# Substitutions in a minibinder against a Burkholderiaceae integrase

An arginine, set in a loop between a glycine and a serine, was the most distinctive residue of the site examined on the target, a site-specific integrase from Burkholderiaceae. Every structure and every effect on binding described here was computed, not measured.

Target sequence: MPKPSVIEEHQIRHALKVAAVTGQNNKRDVALLLVAYGTGLTPNEIAKLLVSDYLQANGQIRIESHVRAEIAFNRKVRPLLWASAKVRGAIDVYLEHRLAFRHGIATSPAAYRRLDHQGPVFLTGEGERFAFTRRVTAAGAISYSCESLTEIFRRLHQQAGIINGNASSARRTFAVLLHRQGRSSKLIQELIGVSSLSAVKRLVESDPVRLASIVSWVI

Starting binder, a 66-residue helical miniprotein: GDDDVDAARRRLRRLYRRIRRRLEASGGDGLDDADLLFDIGMRSADTPDALRRAERMLRRIFLDDD

Here is the predicted structure of the unmutated complex.
């Protein structure tokens, strides 16, 4: 399979600006983009992320959280860092919107900023969980996929003019941005959950777009 | 309590210093990652459990290559 595209930082900034002013779900959509680019989570993982994976009972953010094994794409627990203030800010803005519209509110509102802690962080425009579609692979195995969230990511890139942008692009770009910051392949491996350092190397290796980005960064 | 958090912070700091010395002795690769994860742990963790999670992450990344 061809590698997903690497999306350059100015394109990401543009996509965020467009998402902030486009459609009926702009606060959610800005947070979705920032989560994808700031954590490398897959659409299925994002759809299954619970309020309790982000918040503690007292309403504070779990800066060092984890992707639970039961939601992970490879069924293995891995670290999840809510380390970016920009990502946290966007999630918090979206959660305030949910409170204002009473989407996913706890019936006993003592904790978790009055949100249902067993409910997802991200909801549809109607305040519902994203649905999963049953798929049968070529090998006959059954899997479930959140097709609507995958399509949301495609739309968010397309409306910003980002060719071939999607959730896989965001995940690869997360790894590439960490690599450009000088983060070790071991750290990248742990955060994205790939099976080998060779997989990290292939993900972050140079291509013509990266070379043009290096020249642009200097200028 | 506050004493438990302080003890956990001291343990995290001791672990970080051990990791840093090993990375320096082996050519310095990974020092910036160790510094980053230690800073995140110290800045963001205010309970013994959160500090233990920060400690486990450092061990997993820098000490668990067997």

Each design introduced substitutions into the reference, the best binder up to that point, and they were carried forward only where stated. The starting binder could not be placed reliably on the target, so its contacts were unknown.

1. D33H/M57W replaced an acid in helix 2 and a methionine in helix 3 with ring-bearing side chains. With this pair, the binder's predicted hold on the target loosened. Its placement stayed uncertain, and neither substitution could be singled out.

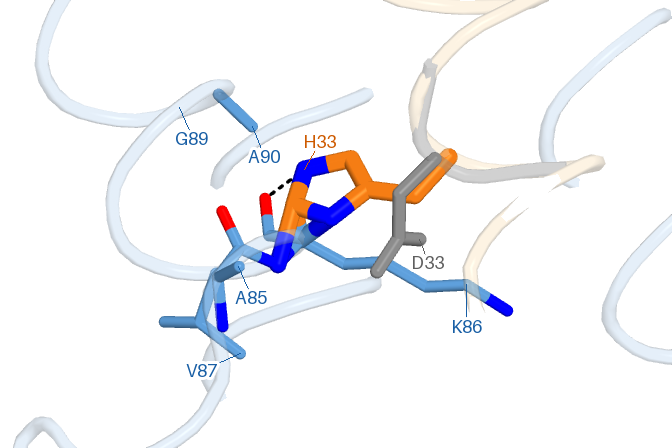
D33H (old side chain gray, new orange) is shown near target Ala85, Lys86 and Val87 (blue), with the old binder laid onto the new pose. Throughout, dashed lines are the polar contacts of just the one model drawn; the text goes by what most predictions agree on, which may be fewer bonds.

2. A50L/R60K/I61K, all in helix 3, enlarged an alanine, exchanged one base for another and put a charge in place of isoleucine. Predicted binding trailed that of the reference. Losing a nonpolar side chain at position 61 may have contributed, but no dependable contacts supported this.

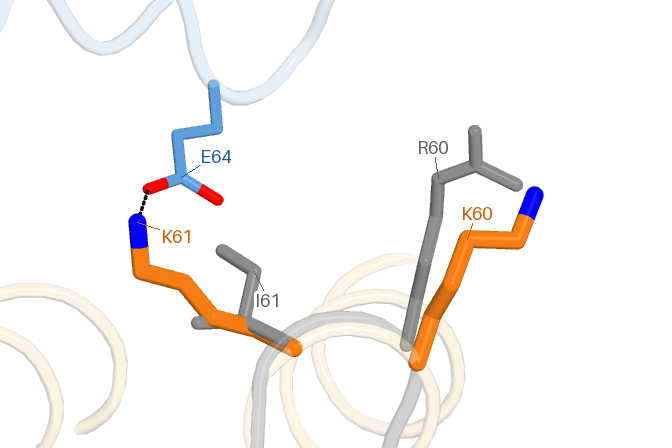
I61K and R60K are shown with target Glu64, the old binder laid onto the new pose.

3. D32A/D33S/I61L removed adjacent negative charges from helix 2 and altered side-chain branching in helix 3. The variant showed a loss of predicted affinity. Without a settled binding orientation, the cause remained open.

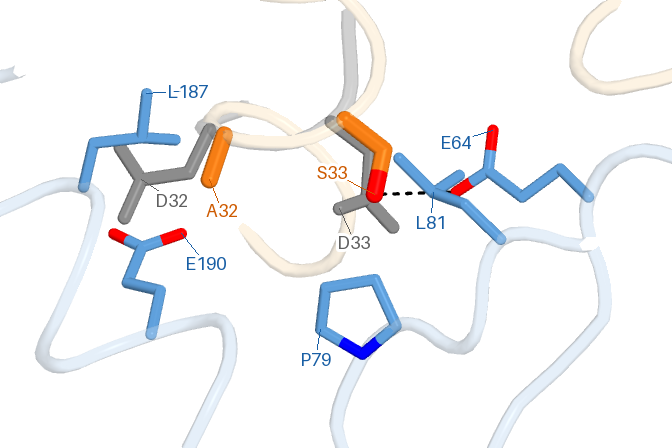
D33S and D32A are shown with target Pro79, Leu81 and Leu187, the old binder laid onto the new pose.

4. A54K/I61E placed opposite charges at two nonpolar positions of helix 3. The modelled hold on the target weakened. As in design 2, isoleucine had given way to a charge, but its role was not isolated.

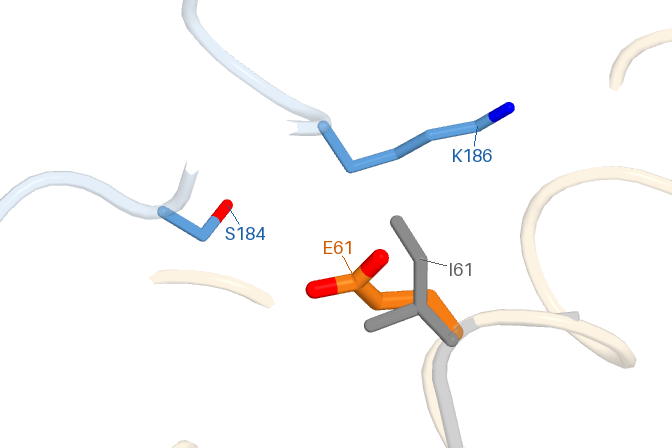
I61E is shown with target Ser184 and Lys186, the old binder laid onto the new pose.

5. L37F exchanged a helix 2 leucine for a larger aromatic residue. Computed binding fell behind that of the reference. Both residues are hydrophobic, so size or shape probably mattered.

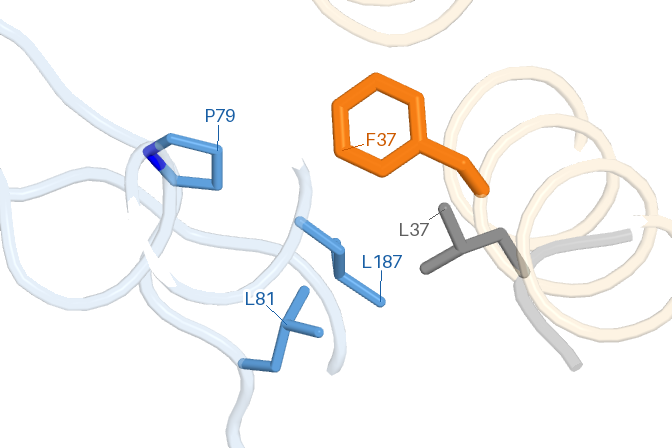
L37F is shown with target Pro79, Leu81 and Leu187.

6. I40E introduced an acid at a nonpolar position of helix 2. Predicted affinity declined. No contacts could be assigned, although the result suggested that isoleucine suited this position better than a carboxylate, which is costly to bury.

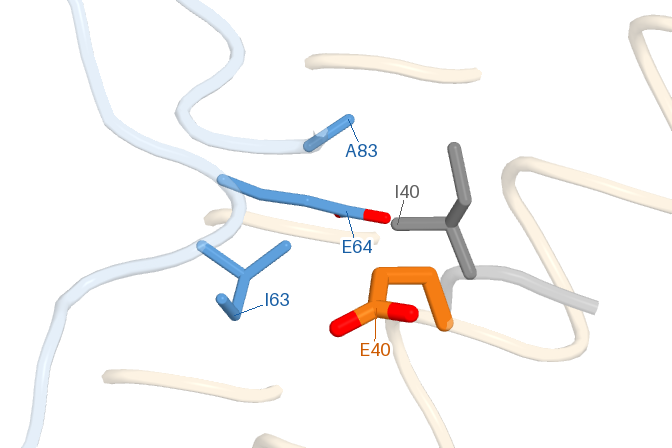
I40E is shown with target Ile63, Glu64 and Ala83.

7. I40Y put a bulky, uncharged ring at the same position. The predicted hold slackened. Together with design 6, this implied a preference for a compact aliphatic side chain.

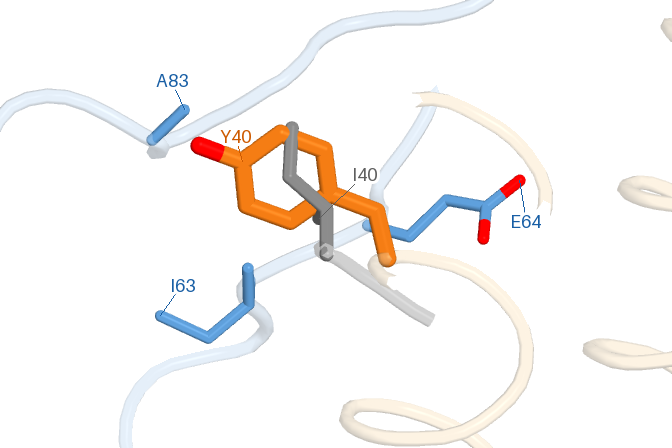
I40Y is shown with target Ile63, Glu64 and Ala83.

8. R60K alone kept the positive charge in helix 3 while replacing a guanidinium group with an amine. Predicted binding resembled that of the reference, which was retained. The loss in design 2 therefore probably involved its other substitutions.

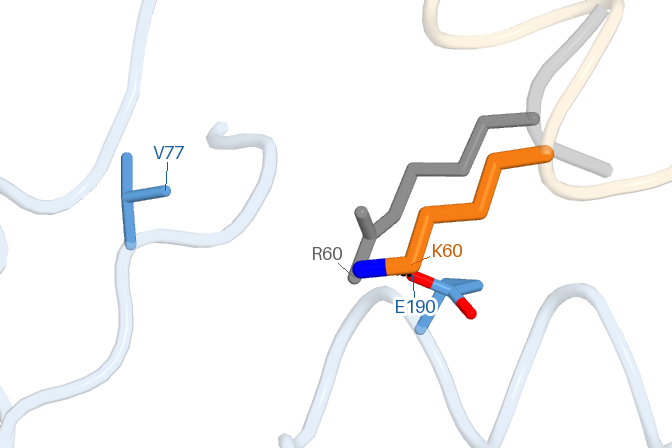
R60K is shown with target Val77 and Glu190.

9. L36R/S44V added a positive charge to helix 2 and made a loop serine nonpolar. Predicted affinity was about level with the reference. The binder's position remained unresolved, and neither substitution was kept.

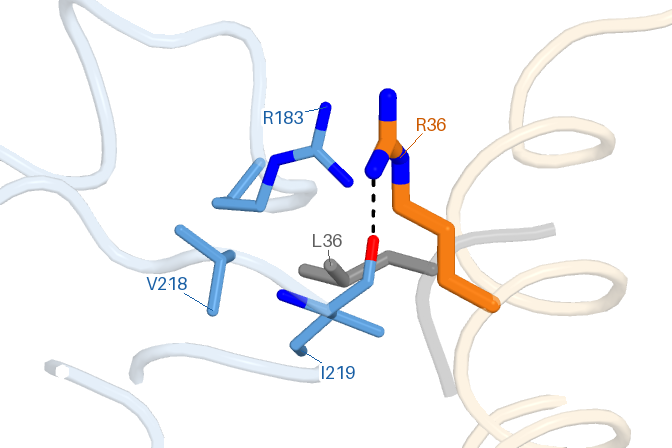
L36R is shown with target Arg183, Val218 and Ile219.

10. D33E/L36G/I61K lengthened an acid and removed a side chain in helix 2, and put lysine in helix 3. The computed hold loosened. Glycine tends to destabilize helices, but any of the three substitutions could have been responsible.

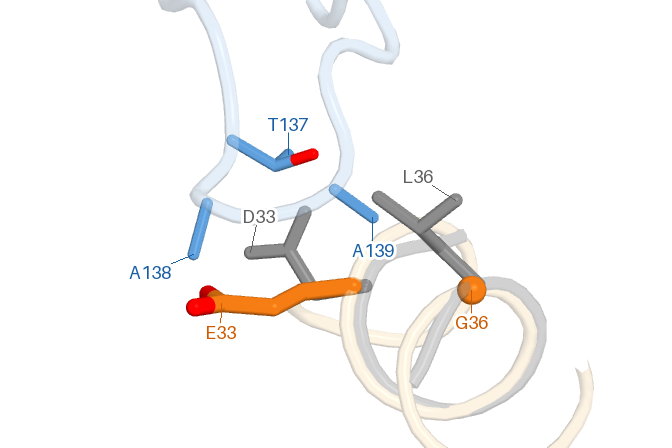
D33E and L36G are shown with target Thr137, Ala138 and Ala139, the old binder laid onto the new pose.

11. D32E extended a helix 2 acid by one methylene group. Modelled binding was similar to that of the reference, as seemed reasonable for so conservative an exchange. The starting binder remained the reference.

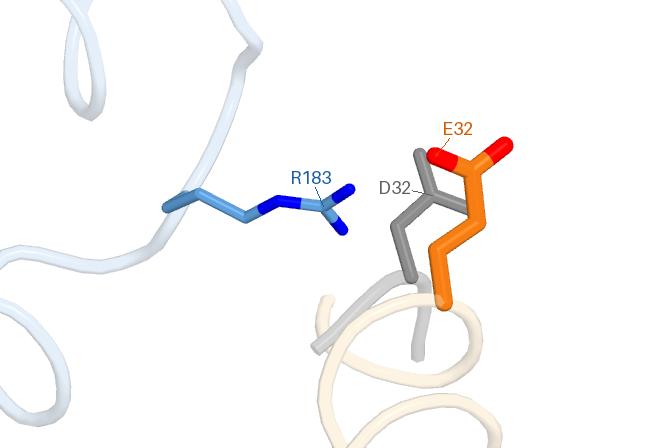
D32E is shown with target Arg183.

12. L51A trimmed a helix 3 leucine to a methyl side chain. The variant gained predicted affinity and became the reference. The binder could now be placed on the target, yet Ala51 made no persistent contact with it. The effect was presumably indirect, perhaps through the packing of the binder's own helices.

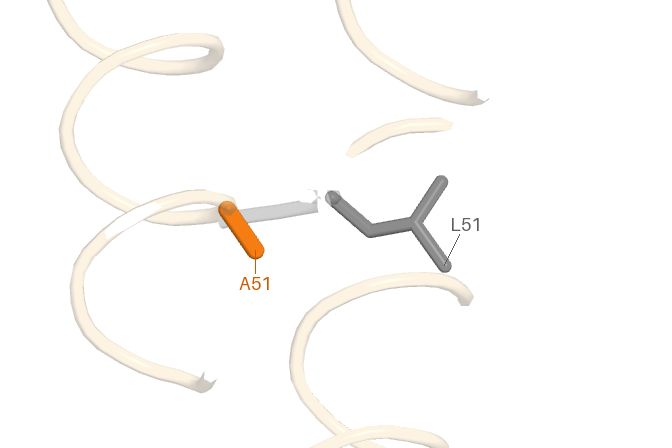
L51A is shown, with no target residue near enough to draw.

13. D29R reversed the charge of a helix 2 residue that had no lasting contact with the target. The predicted hold tightened, and the substitution was kept. Arg29 had no regular partner either, so contacts did not explain the gain. Relief of repulsion within this acidic stretch of the binder was one possibility.

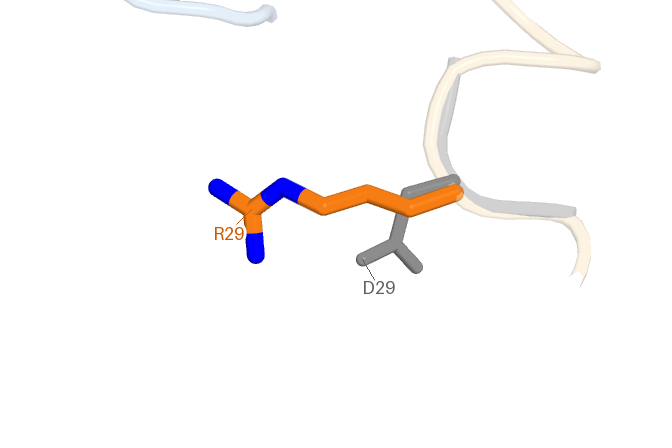
D29R is shown, with no target residue near enough to draw.

14. D46N/M57F changed a loop aspartate that grazed target Gln56 and a helix 3 methionine that rested against target Pro79. Predicted binding far surpassed that of the reference, and both were carried forward. Asn46 hydrogen-bonded to target Gln56 and Gln60, while Phe57 lay against target Pro79, Leu81 and Leu187. Elsewhere, binder Asp33 lost contact with target Leu187, and binder Arg60 approached the like charge of target Lys186. Fuller coverage of the nonpolar patch and pairing between amides plausibly outweighed these costs, though the two contributions were not separated.

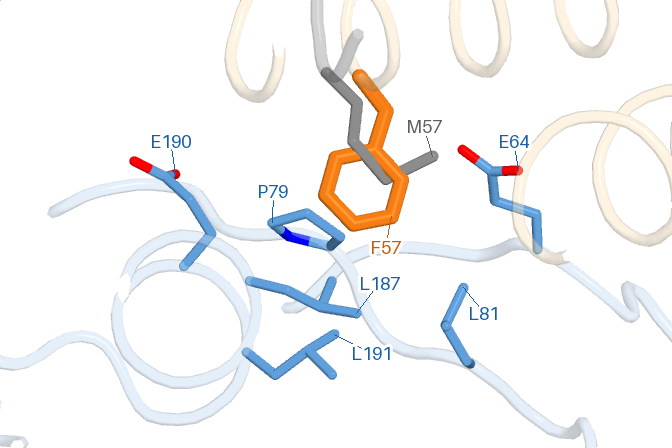
M57F is shown with target Pro79, Leu81, Leu187 and their neighbours.

15. D33F/L36D/R60Q altered three interface residues. In helix 2, Asp33 had formed a salt bridge with target Arg183 and hydrogen bonds with target Ser184, while Leu36 leaned on the same arginine. In helix 3, Arg60 had formed a salt bridge with target Glu190, close to target Lys186. The variant suffered a large loss of predicted affinity and was discarded. It no longer had a reliable placement. Removing the charged partners of Arg183 and Glu190 was a likely cause, but no single substitution could be blamed.

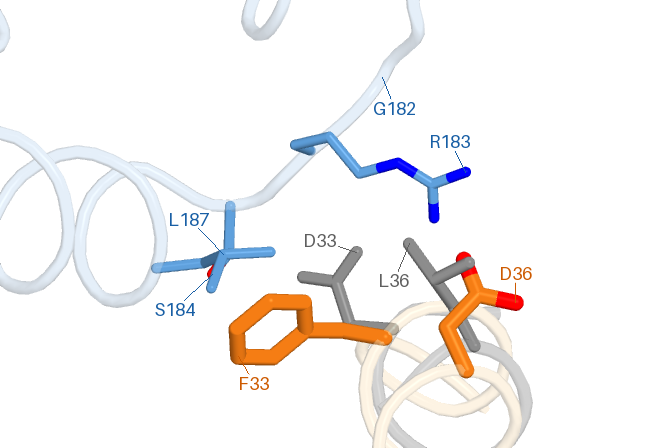
D33F and L36D are shown with target Arg183, Ser184 and Leu187, the variant laid onto the earlier design's pose.

16. N46T replaced the loop asparagine that hydrogen-bonded to target Gln56 and Gln60. The modelled hold loosened, so asparagine stayed. Thr46 bonded only to Gln56, suggesting that its shorter side chain could not span both glutamines.

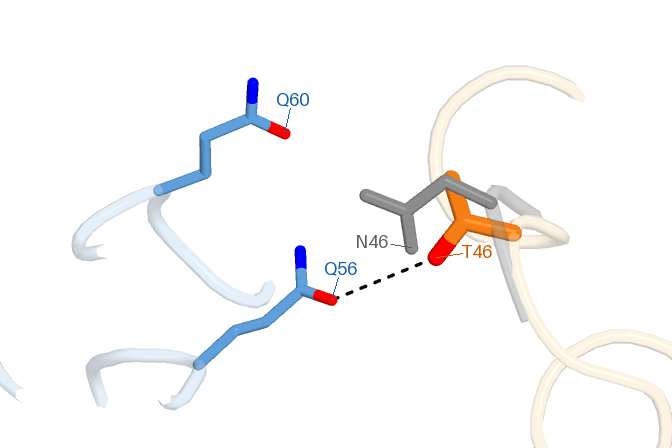
N46T is shown with target Gln56 and Gln60.

17. G30E/G41Y/L58M changed two glycines in helix 2 and a leucine in helix 3. Gly41 had brushed target Glu64, and the others had no consistent target contact. Predicted binding surpassed that of the reference, and all three were kept. Glu30 settled against target Ser184 and Tyr41 against target Glu64, whereas Met58 found no steady partner. The binder shifted, letting Arg29 touch target Gly182 and hydrogen-bond to target His179 and the Arg183 backbone. Binder Leu37 left target Leu187, and binder Ser44 left target Glu64. Added contact surface and a stiffer helix 2 may both have helped.

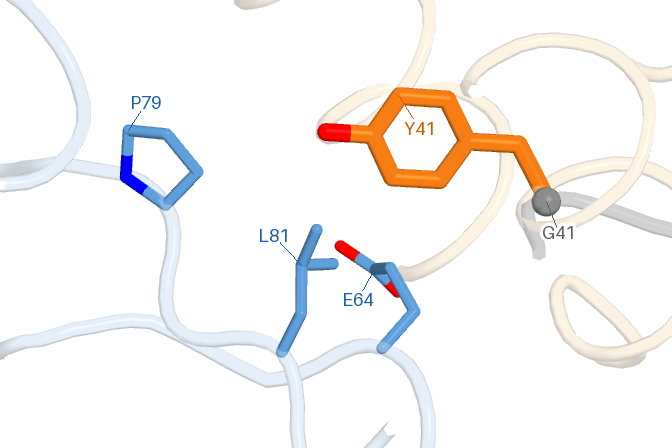
G41Y is shown with target Glu64, Pro79 and Leu81.

Design 17 was the best overall, carrying D29R/G30E/G41Y/D46N/L51A/M57F/L58M. Its interface was modelled with confidence, and its predicted binding far exceeded that of the starting binder.

Final sequence: GDDDVDAARRRLRRLYRRIRRRLEASGGRELDDADLLFDIYMRSANTPDAARRAERFMRRIFLDDD

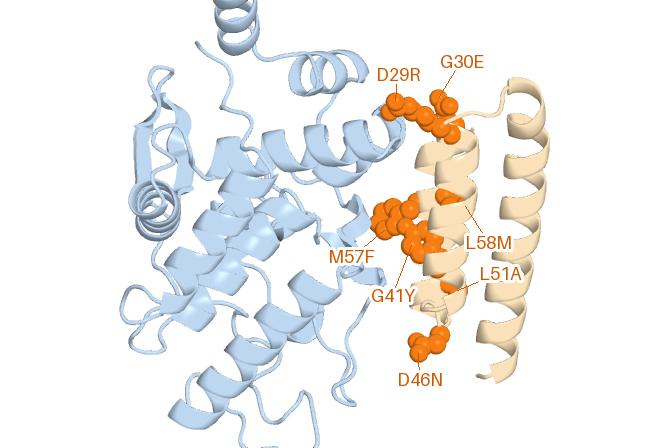
The final complex is shown with the target pale blue, the binder pale orange and side chains that differ from the start as orange spheres.

The predictions favored a binder with nonpolar contacts bordered by complementary charges. Phenylalanine at binder position 57 covered target His66, Val77, Arg78 and Pro79 in the final model. Aliphatic side chains accompanied it, Ile40 against target Leu81 and Ile61 against target Leu187 and Glu190.

The target's Arg183 loop was matched by an aspartate at binder position 33, which paired with the arginine and hydrogen-bonded to Ser184, supported by binder Arg29, Glu30 and Leu36. Binder Arg53, Arg60 and Asp64 formed salt bridges with target Glu64, Glu190 and Lys186, respectively, and binder Tyr41 also lay against Glu64. Alanine was preferred to leucine at position 51, and asparagine to threonine at 46, although neither position was among the final contacts.

The predictions disfavored glutamate or tyrosine at binder position 40 and phenylalanine at 37, each tested in the starting binder. They also argued for keeping Asp33 and Ile61: every design that replaced either fared worse, though always alongside other substitutions.